Researcher: This site on a DUF2132 domain-containing protein mixes exposed aromatic rings with acidic and basic side chains. How does an antibody cover the greasy patches without stranding the charges?

The target is: MNTSNDPLHGKKLAEILDELLDYYGGFEGLSRKIEIRCFCIDPSVKSSLRFLRTTPWAREKVENLYLYVLRQKAKQAS

The starting Fv is: VH: EVKLVESGPELKKPGETVKISCKASGFSLTRYAINWVKQAPGKGLKWMGWITAFLGFTTYADDFKGRFAFSLETSASTAYLQINNLKNEDTATYFCARDSRHRIILPYWGQGTTLTVSS VL: DIVMTQAPATLSVTPGDRVSLSCRASQSVYNYLYWYQQKSHESPRLLLKYTSQSLSGIPSRFSGSGSGSDFTLTINSVEPEDVGMYYCQNDVGSRATFGGGTKLEIK

Folding the sequences together gives this model.
Amino acid sequence: MNTSNDPLHGKKLAEILDELLDYYGGFEGLSRKIEIRCFCIDPSVKSSLRFLRTTPWAREKVENLYLYVLRQKAKQAS
Amino acid sequence: EVKLVESGPELKKPGETVKISCKASGFSLTRYAINWVKQAPGKGLKWMGWITAFLGFTTYADDFKGRFAFSLETSASTAYLQINNLKNEDTATYFCARDSRHRIILPYWGQGTTLTVSS
Amino acid sequence: DIVMTQAPATLSVTPGDRVSLSCRASQSVYNYLYWYQQKSHESPRLLLKYTSQSLSGIPSRFSGSGSGSDFTLTINSVEPEDVGMYYCQNDVGSRATFGGGTKLEIK
């Protein structure tokens, strides 16, 4: 998490998941990037959000991956 | 009724290959992962990893990366554990278990397959 | 990986005793802690999930408590059929780790 500026401020988990799915090409791509069972076993947006909302360690992994993706997008835009 | 029935006991020599089967009934392999668990004689349970029908995705515990391979034959409702280049330390009972989909909670277990590897 | 440490390694008791089995995790596993019983020559049997939630058909004498990294399985009044191994397990990180087990035996 950024100590002086939180890039996740106001960002909903559903938006984060949608952006990650777009970036990695669906659950197939996402499941290969981050080892979380809700992405690997009969995945759907609904079931993934339910799991992430009740699973702090998994949500943290997803949010950290999202911060990584934001940094990569910033490099490509330069 | 959920059931997991494993193949029978195996007696092997070092360097050989074994393939253990786990026939599932009462649930679909497309909706649940199959986990494999090793128990050496007189030792505790050691999780080996899981496999899902979704893209054939597999996860192996660190100690089981290499000589161990999980596979599925969904049309036959059967999971497989293959162990290549067998070593004496592979002597153990191997269990298959169905998890709780998104959590590794294991309410259903096969009866175990005993593998003995000796010269 | 998360290390699960169980104590004691062996517990010798008399029927009717109240006993407690300890399970410690090397880091927080929240309440994602599951208990199994394994009798000699049998497959493991799930007793409790989410620390304290009993499965259908599990005797009420089995109860669980704890949170974070320190957990306890309690058997209120041990019966002879309770002889066996007891394992704790977590699934944090979409990977499973079992404790080394506690052997329960009758004097």

Modeller: The structures and binding effects here are model predictions, and experiments might disagree. Numbering runs sequentially along each chain. Antibody residues are labelled heavy or light; the rest are the target's.

Researcher: In CDR-H2, heavy L55 rests against E28 and heavy T59 grazes E35. What about heavy L55→S with heavy T59→K?

Modeller: The pair is predicted to be neutral and is not kept. Lysine forms a salt bridge with E35 while serine loses E28, so the changes may cancel.

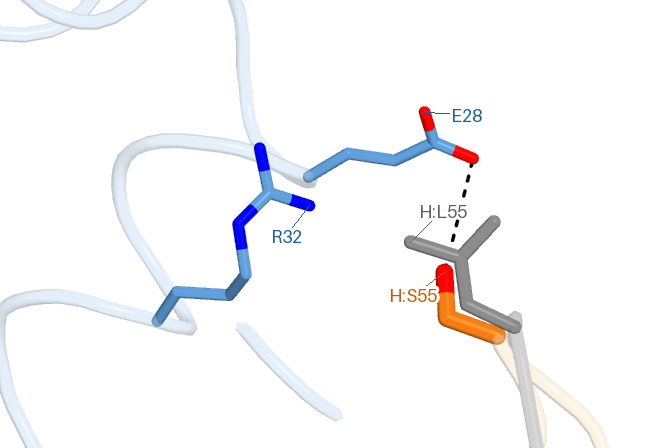
Heavy L55→S near E28 and R32, with the old side chain gray, the new one orange and target residues blue. The close-ups each come from a single predicted structure, whose polar contacts are dashed; the text follows the consensus of the predictions, so the two can differ.

Researcher: Heavy F57, in the same loop, lies against S31, R32 and C40. How does heavy F57→L fare?

Modeller: It comes out ahead in the prediction and becomes the best design so far. Leucine retains only C40. A smaller hydrophobic group may fit more comfortably, though the contacts alone don't explain the gain.

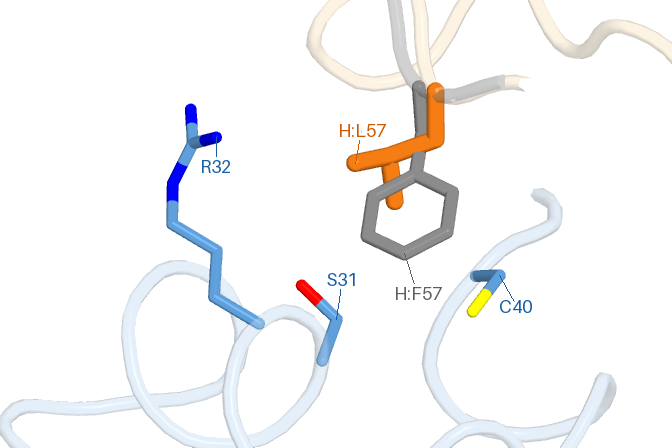
Heavy F57→L beside S31, R32 and C40.

Researcher: In CDR-L3, light G93 skims E35 and W57, while light S94 contacts R37 and hydrogen-bonds to its backbone. And light G93→L with light S94→T?

Modeller: That is a large predicted loss. Leucine reaches W57, but threonine bonds to the E35 backbone instead, and light R95 loses its E35 salt bridge. Disturbing this polar network may be the cost.

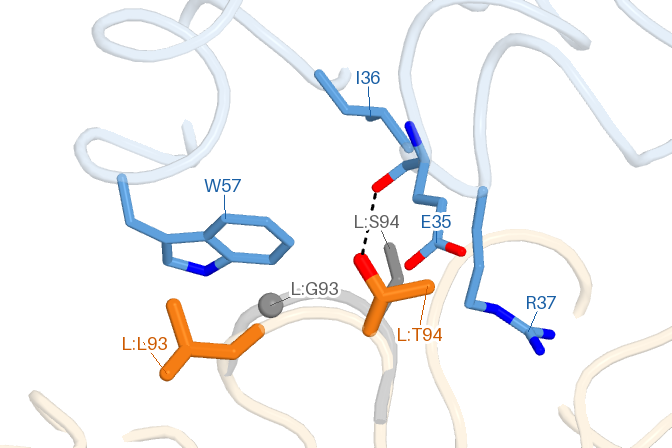
Light G93→L and light S94→T with E35, I36, R37 and W57.

Researcher: Light Y32, in CDR-L1, bonds to the T54 backbone and touches T55 and W57. What does light Y32→Q do?

Modeller: Predicted binding is about the same, so tyrosine stays. Glutamine hydrogen-bonds to W57, perhaps compensating for the lost contacts.

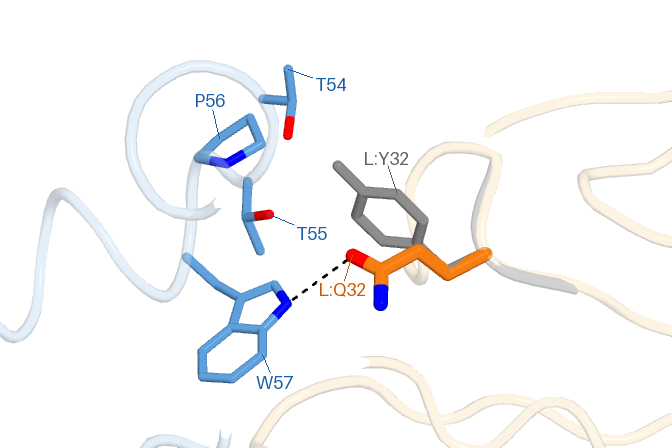
Light Y32→Q beside T54, T55, P56 and W57.

Researcher: Suppose light Y32→Q comes with heavy R101→G. That CDR-H3 arginine forms a salt bridge and hydrogen bond with D42, and its backbone bonds to R37.

Modeller: The predicted effect is positive, and both mutations carry forward. Glutamine again bonds to W57; glycine keeps the R37 bond and gives up D42. Since glutamine alone is neutral, glycine probably drives the gain, perhaps by relaxing the loop.

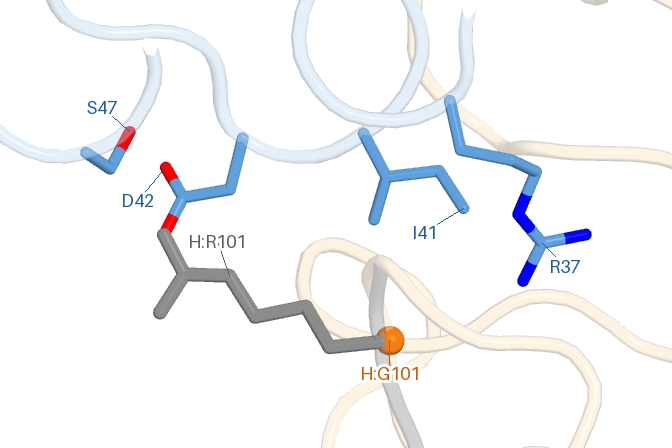
Heavy R101→G near R37, I41, D42 and S47.

Researcher: Heavy L57 now touches C40, and heavy G101 bonds to R37. What follows from heavy L57→G with heavy G101→R?

Modeller: Predicted binding is much weaker. The D42 salt bridge returns, but heavy G57 cannot reach C40. Lost hydrophobic cover and the restored arginine may both contribute.

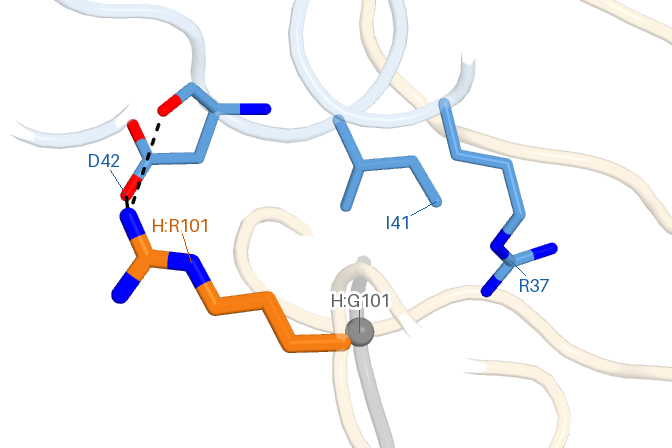
Heavy G101→R with R37, I41 and D42.

Researcher: And heavy G101→R with light G93→P, where the light-chain glycine brushes E35, W57 and K61?

Modeller: This candidate comes out far behind in the prediction. Proline meets W57 and arginine regains D42, so the contacts offer little explanation. Replacing both glycines may restrict useful loop shapes.

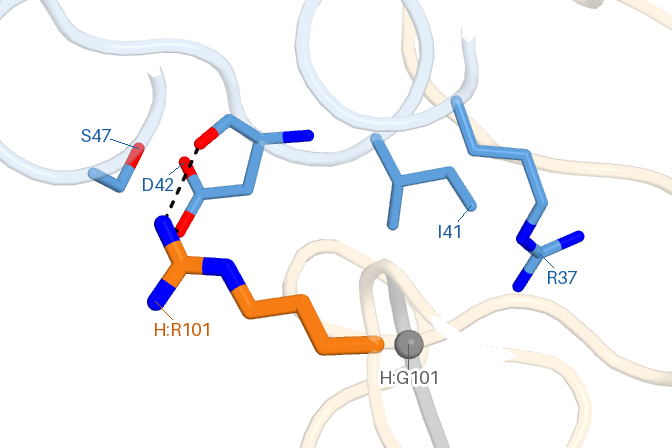
Heavy G101→R among R37, I41, D42 and S47.

Researcher: Heavy H102, in CDR-H3, nestles among C38, I41 and F51 and bonds to the I41 backbone. What about heavy H102→Y, with light G93→R at that loosely engaged glycine?

Modeller: The pair is predicted to be strongly deleterious. The complex cannot be placed reliably, so new contacts are unknown. Tyrosine may overfill the histidine's niche, but arginine could also be responsible.

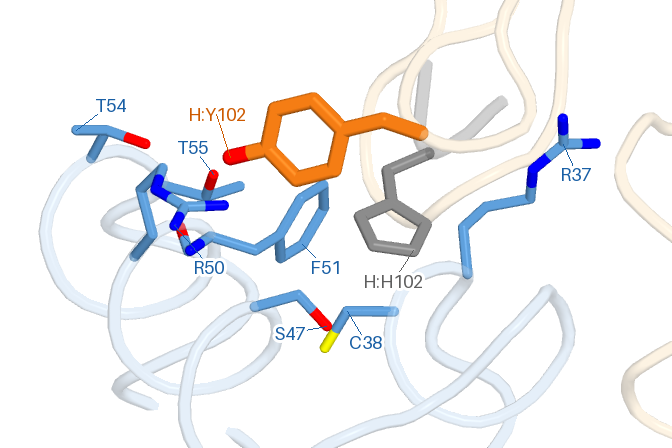
Heavy H102→Y, overlaid on the earlier pose, with R37, C38, S47, R50, F51, T54 and T55.

Researcher: Light R95, in CDR-L3, forms a salt bridge with E35. What happens with light R95→G?

Modeller: The predicted effect is negative. The bridge disappears, and neighbouring light S94 lets go of R37. Arginine probably both matches the charge and steadies the loop.

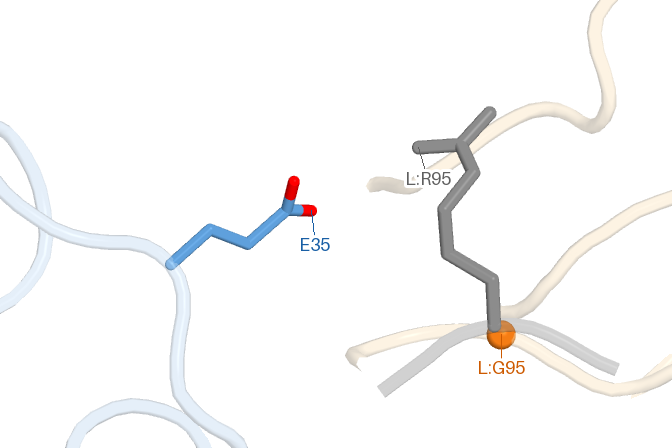
Light R95→G beside E35.

Researcher: Take heavy G101→N with heavy H102→F, changing the residue bonded to R37 and the one tucked against C38, I41 and F51.

Modeller: A large predicted loss follows, with no trustworthy binding geometry. Phenylalanine lacks histidine's hydrogen-bonding nitrogens, and asparagine is less flexible than glycine; either could matter.

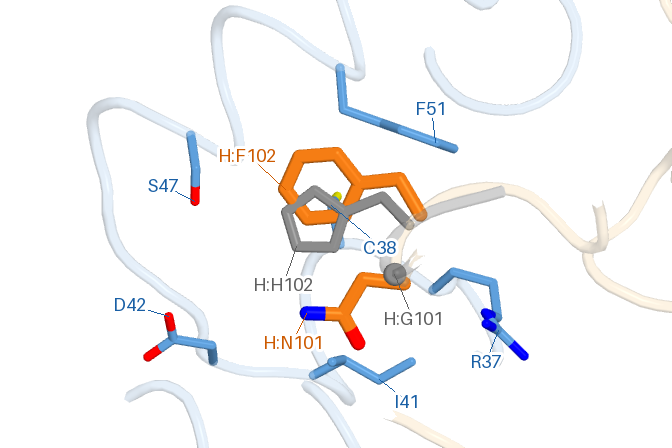
Heavy G101→N and heavy H102→F, overlaid on the earlier pose, with R37, C38, I41, D42, S47 and F51.

Researcher: What about heavy H102→M in that niche, plus light S94→K at the serine holding R37?

Modeller: Predicted binding is far weaker, and the arrangement is uncertain. Methionine cannot reproduce histidine's polar ring, while lysine may be repelled by R37.

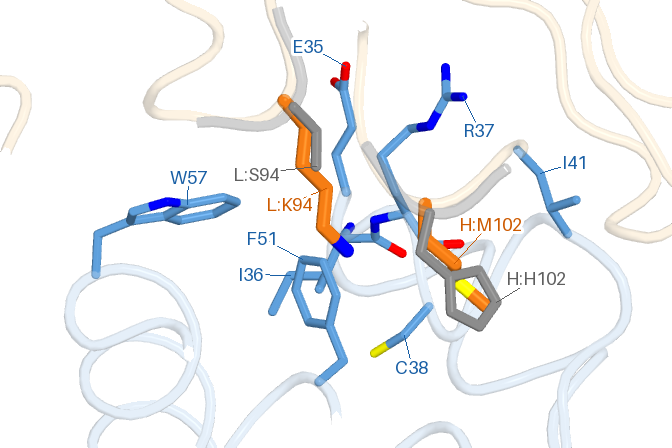
Heavy H102→M and light S94→K, overlaid on the earlier pose, with E35, I36, R37, C38, I41, F51 and W57.

Researcher: Heavy F54, in CDR-H2, sits against F27, C40 and P43. How does heavy F54→Y do alongside light S94→G, again at the R37 contact?

Modeller: It comes out behind in the prediction. Tyrosine bonds to the E28 backbone but leaves F27, and glycine loses the R37 hydrogen bond. Either loss might outweigh the new bond.

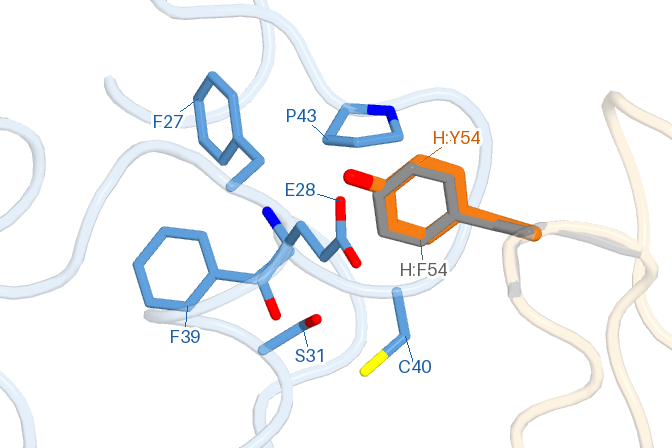
Heavy F54→Y with F27, E28, S31, F39, C40 and P43.

Researcher: Heavy P107, in CDR-H3, has no lasting target contact, and light G93 still only grazes E35, W57 and K61. What of heavy P107→E with light G93→F?

Modeller: Together they are predicted to be beneficial, giving the best design so far. Phenylalanine lies against W57 and K61, while glutamate stays off the target. The added packing is a plausible cause, but glutamate could act indirectly.

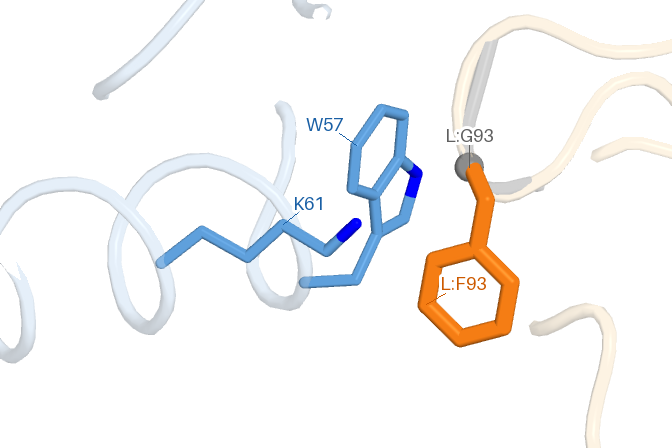
Light G93→F beside W57 and K61.

Researcher: Then consider light F93→D, replacing that ring against W57 and K61, with heavy Y32→S in CDR-H1, where tyrosine skims I41.

Modeller: The prediction is essentially unchanged, and neither is kept. Serine also skims I41, and aspartate forms a salt bridge with K61, possibly offsetting the lost packing.

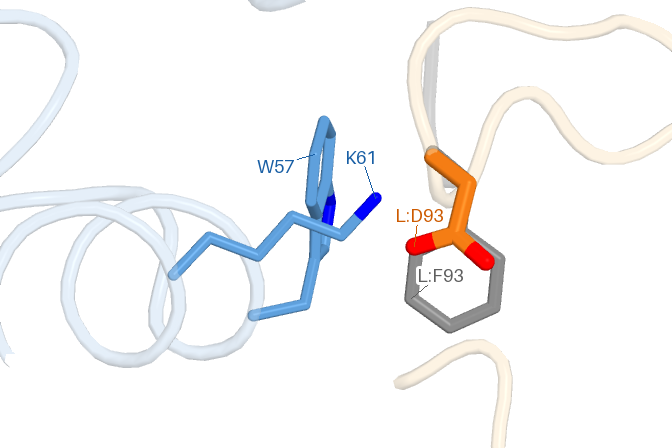
Light F93→D with W57 and K61.

Researcher: Heavy R103, in CDR-H3, leans on F51 and bonds to T54 and T55; light Q32 bonds to W57. What about heavy R103→G with light Q32→Y?

Modeller: The predicted effect is strongly negative. Tyrosine regains the T54 backbone, but glycine only brushes R37, and heavy H102 loses its I41 hydrogen bond. Tyrosine and glutamine are comparable in the earlier candidate, so losing arginine is the likelier cause.

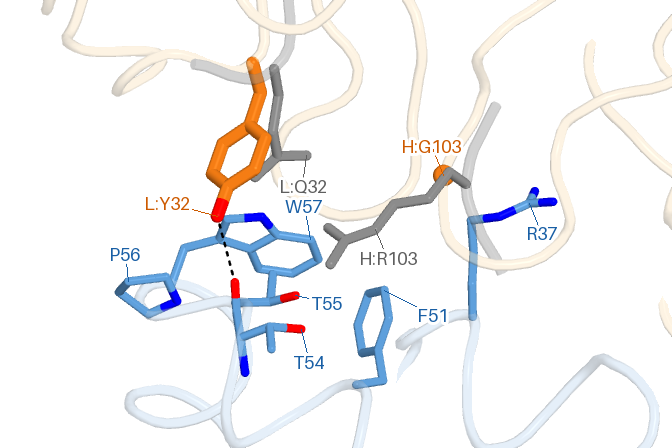
Heavy R103→G and light Q32→Y with R37, F51, T54, T55, P56 and W57.

Researcher: And light F93→D alone, removing the ring from W57 and K61?

Modeller: It is predicted to be neutral, so phenylalanine stays. Aspartate again pairs with K61, suggesting that charge pairing and aromatic packing serve about equally here.

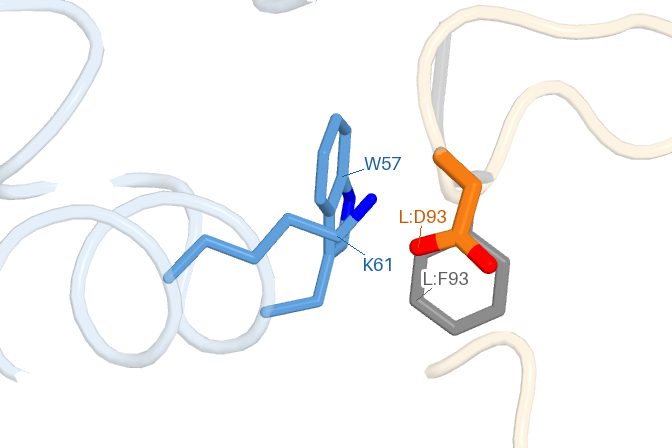
Light F93→D near W57 and K61.

Researcher: Heavy G101 and light S94 both hydrogen-bond with R37. What do heavy G101→W and light S94→L bring?

Modeller: They bring a large predicted loss, with no dependable placement on the target. Bulky side chains may crowd R37, though their effects cannot be separated.

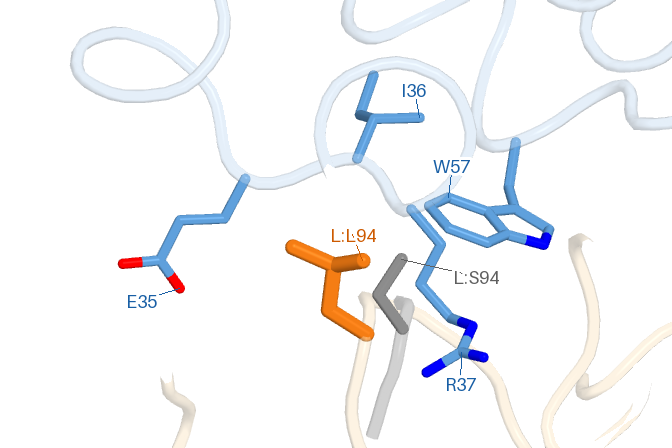
Light S94→L with E35, I36, R37 and W57.

Researcher: Which design is best overall?

Modeller: The one combining heavy F57→L, heavy R101→G, heavy P107→E, light Y32→Q and light G93→F. It comes out far ahead of the start in the prediction, with a confidently modelled interface.

Its sequence is: VH: EVKLVESGPELKKPGETVKISCKASGFSLTRYAINWVKQAPGKGLKWMGWITAFLGLTTYADDFKGRFAFSLETSASTAYLQINNLKNEDTATYFCARDSGHRIILEYWGQGTTLTVSS VL: DIVMTQAPATLSVTPGDRVSLSCRASQSVYNQLYWYQQKSHESPRLLLKYTSQSLSGIPSRFSGSGSGSDFTLTINSVEPEDVGMYYCQNDVFSRATFGGGTKLEIK

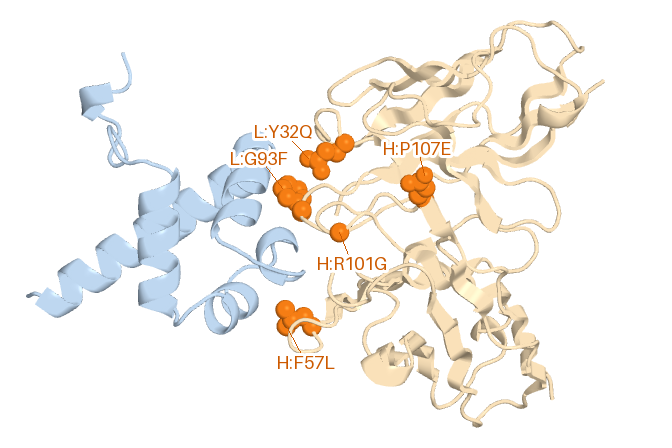
The final complex, with the target pale blue, the antibody pale orange and the changed side chains as orange spheres.

Researcher: So what does this target want from a binder?

Modeller: The predictions favor surrounding R37 with an acid at heavy D99 and packing from heavy W50 and heavy I104, although no candidate varies these. They favor hydrophobic cover for C40 from heavy F54 and heavy L57, a compact hydrogen-bonding ring at heavy H102, and heavy R103 reaching F51, T54 and T55.

In the light chain, they favor small, polar light S94 beside R37 and positive light R95 opposite E35. Around W57, light Y30 and light V92 supply packing, while light 32 accepts glutamine or tyrosine and light 93 accepts phenylalanine or aspartate.

They argue against removing light R95 and, on evidence from paired mutations, against enlarging heavy G101 or replacing heavy H102, heavy R103 or light S94. A salt bridge is not automatically a predicted gain: at heavy 101, glycine is favored over an arginine that pairs with D42.